Mutations in a nanobody designed against a Fictibacillus SpoVT-AbrB protein

The target is a SpoVT-AbrB domain-containing protein from Fictibacillus.

Target sequence: MIVECDKYYMPRKNRVLLLPIQWREEFNISENDLLSVHKENNRIIITKKKNTTGFSPKFIKINKKGVITIPKAIDDELECCLHQLYINQDENSFLVVPVTTEKSS

Starting nanobody, numbered sequentially rather than by an antibody scheme: QVQLVESGGGMVQPGGSLRLSCAASGFTFSYYSMSWVRRAPGKGPEWVSTIFSAPGLSSYADSVKGRFTISRDNAKNTLYLQMNSLKPEDTALYYCARTRTRGYIRYYDHWGQGTQVTVSS

Predicted complex (target, then binder):
Amino acid sequence: MIVECDKYYMPRKNRVLLLPIQWREEFNISENDLLSVHKENNRIIITKKKNTTGFSPKFIKINKKGVITIPKAIDDELECCLHQLYINQDENSFLVVPVTTEKSS
Amino acid sequence: QVQLVESGGGMVQPGGSLRLSCAASGFTFSYYSMSWVRRAPGKGPEWVSTIFSAPGLSSYADSVKGRFTISRDNAKNTLYLQMNSLKPEDTALYYCARTRTRGYIRYYDHWGQGTQVTVSS
Repeated sequence: MIVECDKYYMPRKNRVLLLPIQWREEFNISENDLLSVHKENNRIIITKKKNTTGFSPKFIKINKKGVITIPKAIDDELECCLHQLYINQDENSFLVVPVTTEKSS
Repeated sequence: QVQLVESGGGMVQPGGSLRLSCAASGFTFSYYSMSWVRRAPGKGPEWVSTIFSAPGLSSYADSVKGRFTISRDNAKNTLYLQMNSLKPEDTALYYCARTRTRGYIRYYDHWGQGTQVTVSS
């Protein structure tokens, strides 16, 4: 199931994103865990899953507050617009997706 | 005035198909996630599907996965539900709802009046 979060990310700023604690707990993500980050089809995909054959993700750590830093190489490739956090429960992953909403300003 | 007007309901035999439409007006349609919610006779509302404002993202209730497809045409301010392989338990009044998220909780701030879908032999 896809779940929408009321959390947003703007490219080419501080590259900081808070992952909600409810979903960190569901996906068994704790401080200093290594997360894979890659871009696919205008989306950033963030997951704790082990490497899968056929792609080369960047790896980042999550801090005690649940904050990650998006790699600059990935951030630079994003459209310059507001992005929103989504959850893919079936894949135990976070999605960062470009959006237009009344909260986009 | 936000307005949502559903259409496309009717009677159909089990295994049949219907396509529901919801004409939206009075707001910037592309900025909002939209949902279909149904109410069967004698039951409370049941969430069917949501299409998000984020392109290419949608979610379905387990009872309709693989049979129903939600879509939208932002140029026409129209929401759709393609319903295939219909079952008697799909019989309900189907509502179009403008969808909001607060935190991670989905809620509906505007509803249409609904369109009746009846699946029977």

All structures and outcomes here come from computational prediction, and none has been measured.

1. With the starting nanobody as the baseline, G56W replaces a CDR2 glycine whose backbone hydrogen bonds to target R43. The mutation is predicted to be highly unfavorable for binding. The complex can no longer be modelled with confidence, perhaps because the loop cannot accommodate an indole while keeping its backbone against R43.

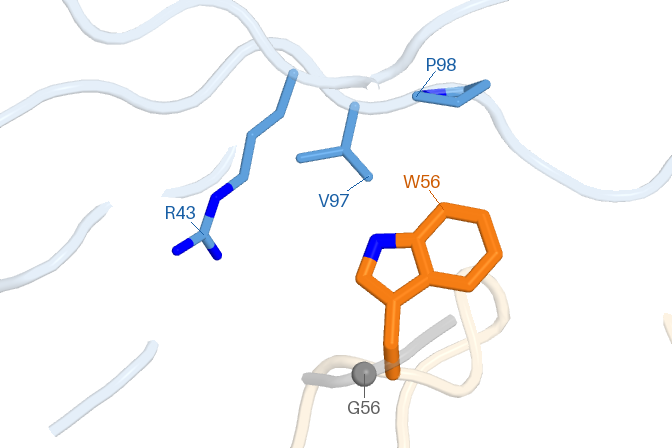
G56W beside target R43, V97 and P98, with the old side chain in gray, the new one in orange and target residues in blue. These views use one predicted model apiece and draw its polar contacts as dashes; the description keeps to bonds found in a majority of the models.

2. S59Y changes a CDR2 serine that hydrogen bonds to the backbone of target I2. With tyrosine installed, the nanobody is expected to be a far inferior binder. No reliable binding mode emerges. Tyrosine keeps a hydroxyl, but probably holds it much too far out to make the same bond.

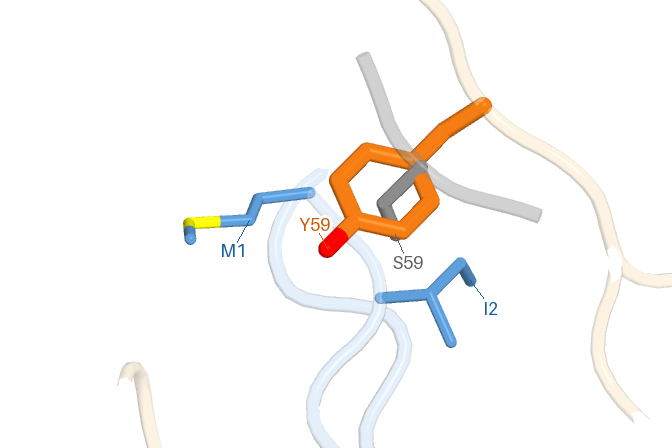
S59Y with target M1 and I2.

3. In CDR3, T101M replaces a threonine that both hydrogen bonds to target E4 and rests against it. With methionine present, the predicted hold on the target loosens sharply. The new contacts are uncertain, but a long, flexible side chain may fit poorly where a short, branched one sat.

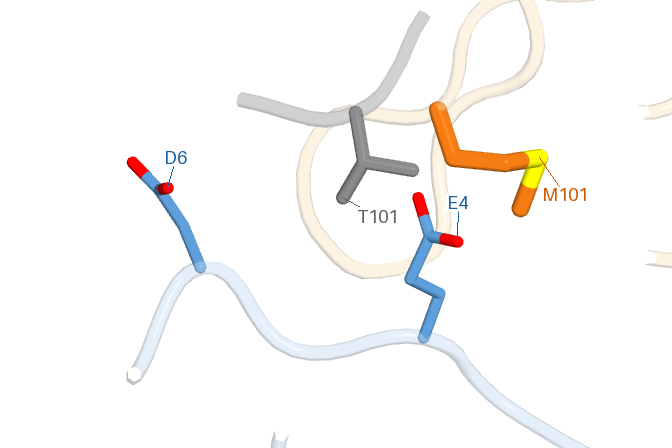
Binder mutation T101M with target E4 and D6.

4. G56L puts leucine at the glycine whose backbone meets target R43. Computed binding drops far below the baseline, and the nanobody has no dependable placement. Since leucine and tryptophan fare alike, the loop probably needs glycine's small size or its backbone freedom.

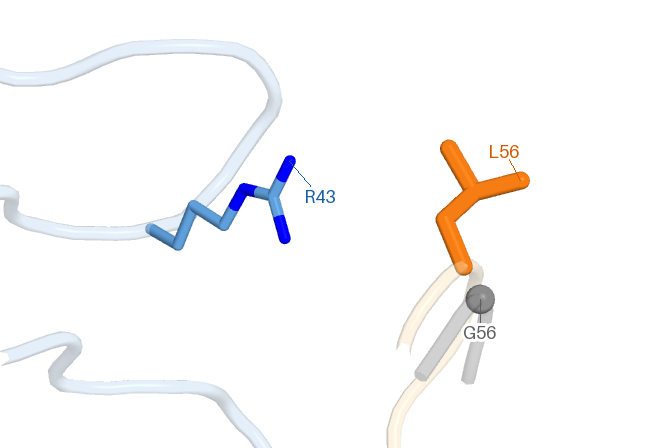
G56L next to target R43.

5. A54T alters a CDR2 alanine nestled against Y86 and V97, both on target strands. It greatly weakens predicted affinity. There is no trustworthy complex to inspect, though the likely explanation is a snug hydrophobic contact with no room for a branch or a hydroxyl.

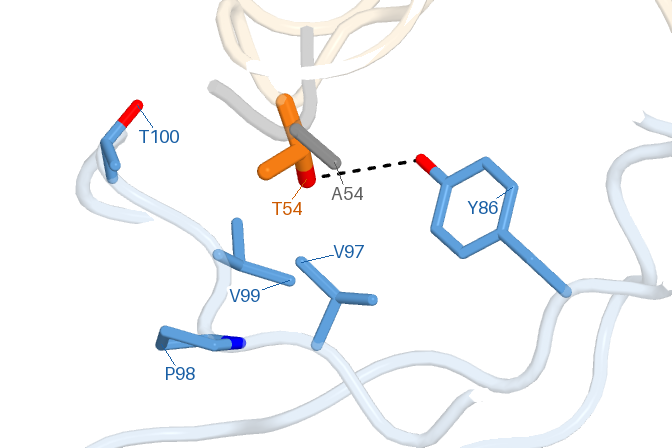
A54T among target Y86, V97, P98, V99 and T100.

6. L57W exchanges the CDR2 leucine lying against target I2, R43 and Y86 for tryptophan. The prediction is a much worse binder, with its position on the target left in doubt. Hydrophobicity alone seems insufficient here, as a broad, rigid ring may not fit the space that leucine fills.

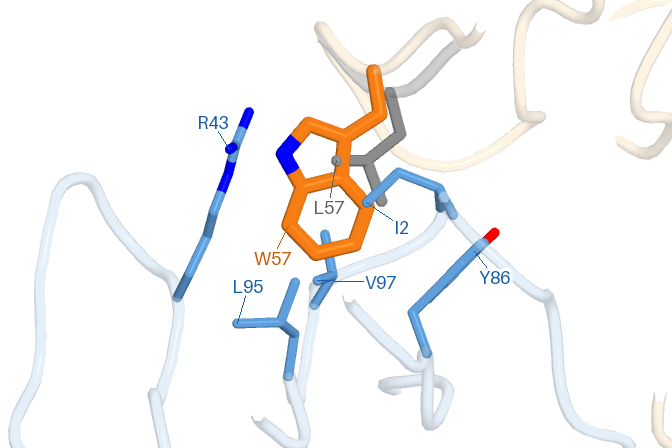
L57W with target I2, R43, Y86, L95 and V97.

7. S53D places an acid at a CDR2 serine that only grazes target Y86. The mutation is computed to be unfavorable for binding, and the interface becomes uncertain. Target E4 is nearby, so repulsion between the two carboxylates is a plausible cause.

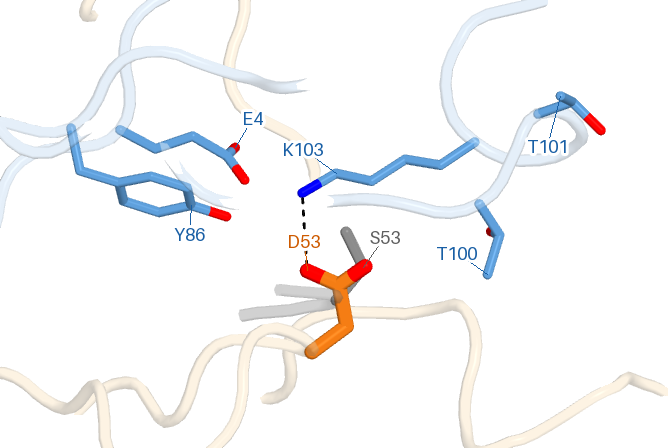
S53D near target E4, Y86, T100, T101 and K103.

8. S59I substitutes isoleucine for the serine bonded to the backbone of target I2. The resulting design is predicted to be far inferior to the baseline and lacks a convincing bound arrangement. Isoleucine's side chain cannot hydrogen bond, and together with tyrosine it suggests that this position needs a small polar group.

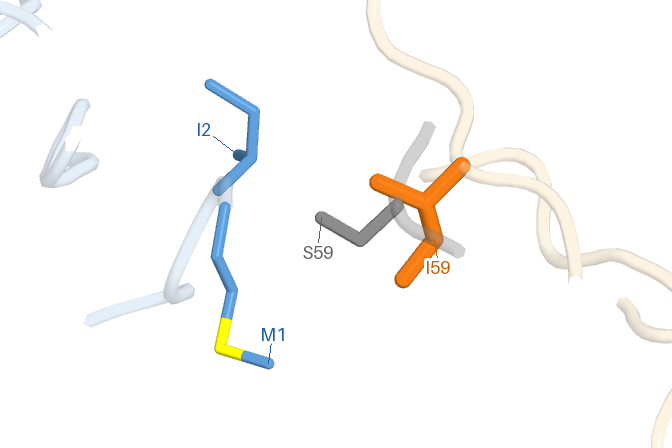
S59I alongside target M1 and I2.

9. R100S removes a CDR3 arginine that has no consistent contact with the target. With serine there, the modelled grip loosens and the docking becomes unreliable. Direct contacts do not explain this. The arginine might support the loop's shape or supply a useful positive charge.

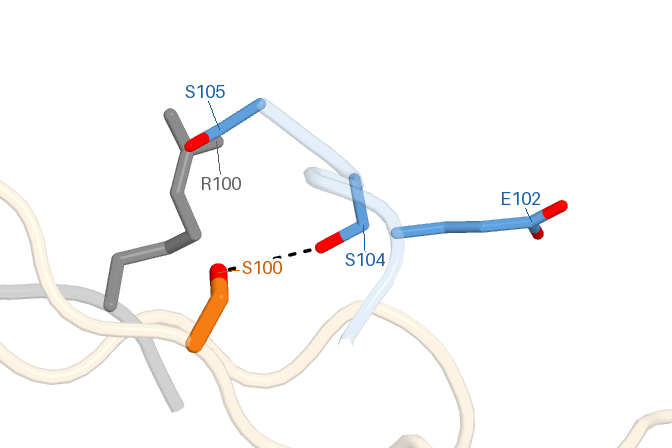
R100S with target E102, S104 and S105.

10. S30N changes a CDR1 serine that makes no lasting contact with the target. Predicted binding rises above the baseline, so N30 is carried forward in the new baseline. The asparagine just brushes target T100, which is too little contact to account clearly for the gain.

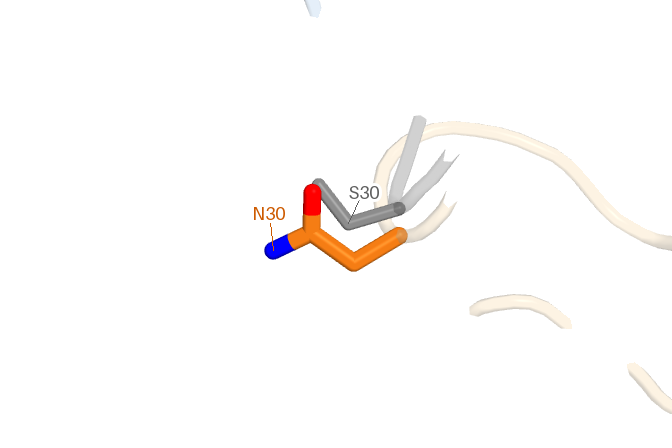
S30N, with no target residue close enough to be drawn.

11. On the baseline carrying N30, R100E reverses the charge of the CDR3 arginine, which has no regular partner on the target. This severely weakens predicted affinity and leaves no well-defined complex. Contacts again offer no explanation, but reversal appears to cost more than removal did. That would fit a longer-range attraction between the arginine and a site bearing target E4, D6 and E102.

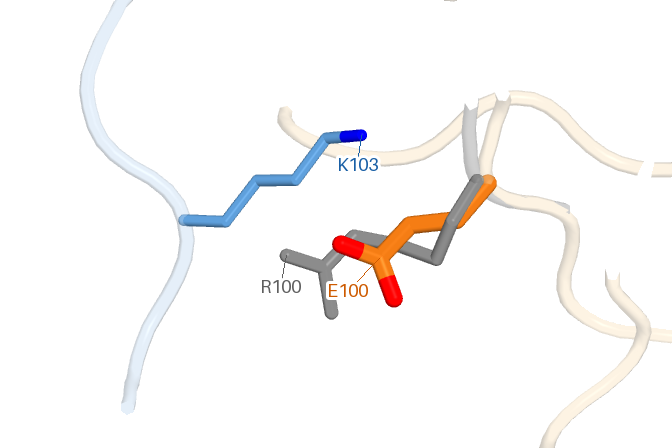
R100E near target K103.

12. G103Y adds an aromatic side chain to a CDR3 glycine that pairs with target D6 through a hydrogen bond between their backbones. The design is modelled as a worse binder. Y103 still bonds to D6 through its own backbone, but the ring gains no packing partner. It may disturb the main-chain pairing while offering nothing in return.

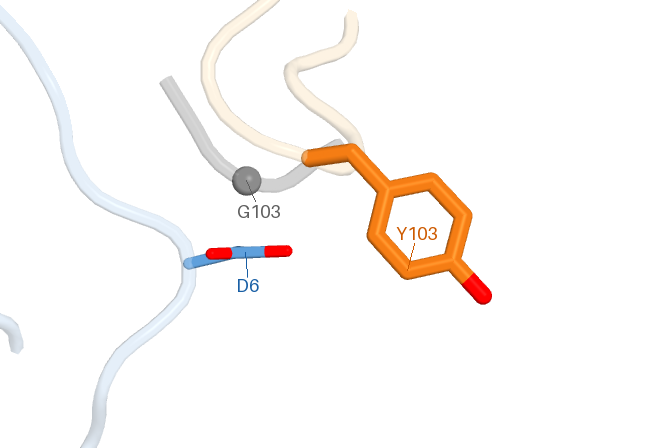
G103Y beside target D6.

13. F52V shortens the CDR2 phenylalanine that lies across target I2, E4 and Y86. The mutation is strongly unfavorable for predicted binding, and the nanobody cannot be placed with any certainty. Valine is presumably too short to span those three strand residues as the ring does.

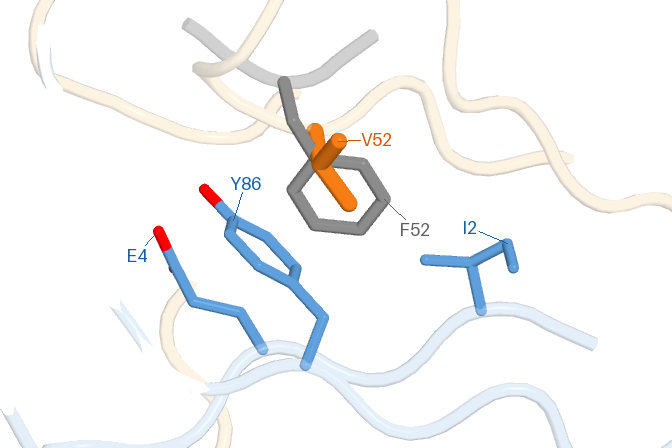
F52V with target I2, E4 and Y86.

14. A54R brings a long, charged side chain to the alanine touching target Y86 and V97. With arginine installed, the nanobody is expected to bind far less well. No credible interface is obtained. As with threonine, the simplest reading is that this patch suits only a very small residue.

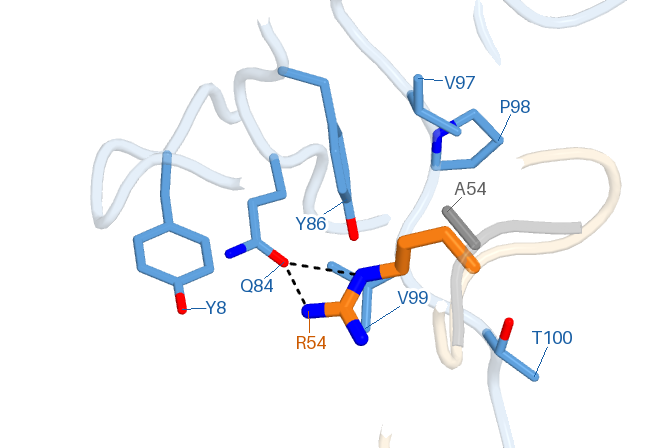
A54R amid target residues including Y8, Q84, Y86 and V97.

15. L57Q swaps the leucine contacting target I2, R43 and Y86 for a polar residue of similar size. The computed hold on the target becomes much looser, and the bound geometry is unresolved. Taken with the tryptophan result, this suggests that the site needs both leucine's nonpolar surface and its moderate bulk.

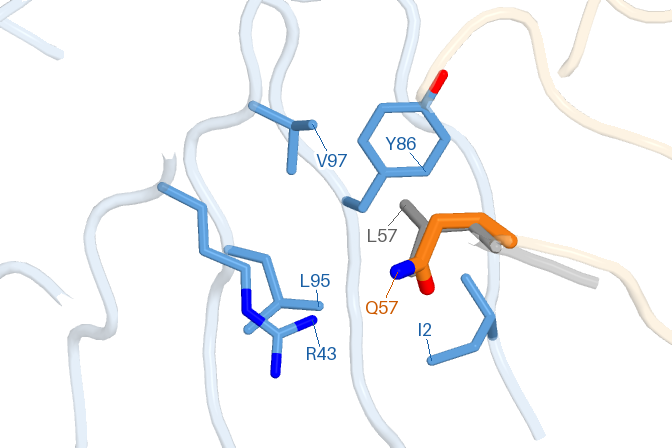
L57Q with target I2, R43, Y86, L95 and V97.

16. T101V replaces the hydroxyl of binder T101 with a methyl group, at the position that hydrogen bonds to target E4 and leans on it. Predicted binding climbs far above the baseline, and V101 joins N30 in the new baseline. Valine gives up the hydrogen bond but sits against target E4, C5 and D6. Given the methionine result, compact, branched packing along this stretch seems to matter more than the polar contact.

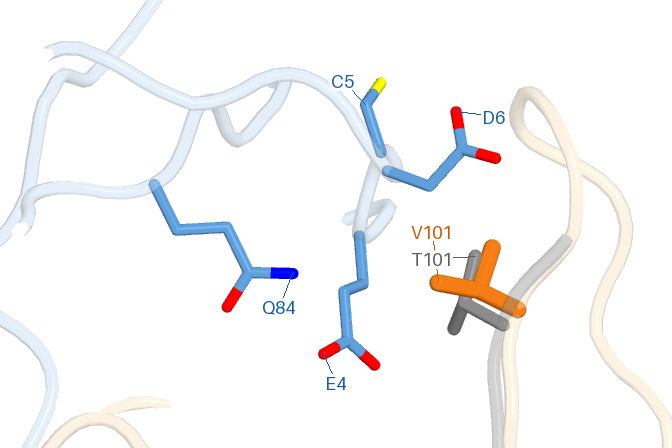
Binder mutation T101V with target E4, C5, D6 and Q84.

17. S53K introduces lysine at the CDR2 serine that lightly touches target Y86. It improves predicted affinity and is kept along with N30 and V101. K53 forms a salt bridge with target E4, hydrogen bonds to target Q84 and lies against target T101. Aspartate here had the opposite effect, so charge complementarity is a likely reason, helped by lysine's reach.

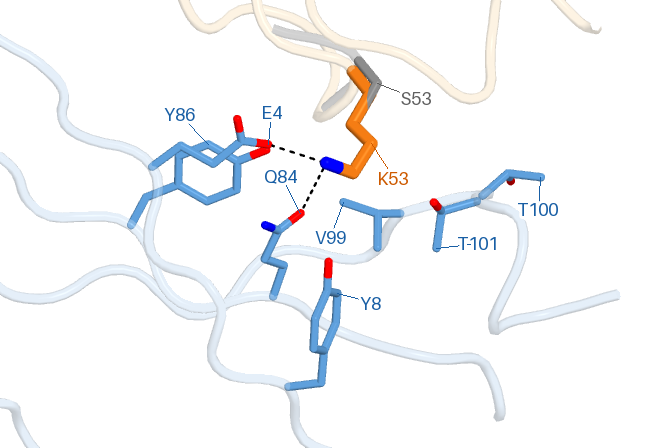
S53K among target residues including E4, Q84, Y86 and T101.

The best design of the series combines S30N, S53K and T101V. It is predicted to bind far better than the starting nanobody, and its interface is modelled with confidence.

Final sequence: QVQLVESGGGMVQPGGSLRLSCAASGFTFNYYSMSWVRRAPGKGPEWVSTIFKAPGLSSYADSVKGRFTISRDNAKNTLYLQMNSLKPEDTALYYCARTRVRGYIRYYDHWGQGTQVTVSS

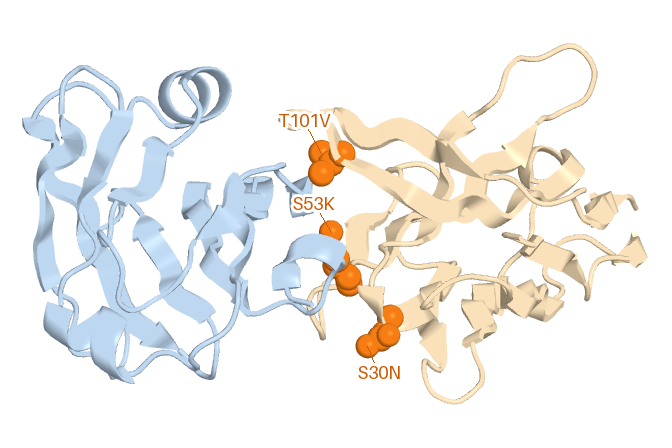
The whole final complex, with the target in pale blue, the binder in pale orange and the side chains of N30, K53 and V101 as orange spheres.

The predictions favor a binder whose CDR2 fits closely against the target strands around I2, Y86 and V97. That calls for an aromatic ring at binder position 52, a very small side chain at 54 and a medium-sized aliphatic one at 57. Glycine is preferred at 56, where the loop backbone meets target R43, although in the final model the neighboring P55 makes that hydrogen bond. A short hydroxyl side chain at 59 suits the backbone of target I2.

Target E4 is the polar focus. The models favor surrounding it with a hydrogen bond from binder S33, a long positive side chain at 53 and a compact, branched hydrophobe at 101. Elsewhere in CDR3, they prefer glycine at 103 for backbone pairing with target D6. They also prefer binder R100 and N30, for reasons the contacts leave open.

Around this core, binder Y31 and Y32 meet the target's T100 to E102 segment, framework W47 covers target M1, and binder Y104 rests on target Q22 and W23. These positions, like S33, are not varied, so their tolerance is unknown.

The predictions argue against added bulk at binder positions 54, 56, 59 and 103, a small side chain at 52, a polar or oversized one at 57, a long one at 101, and negative charge at 53 or 100.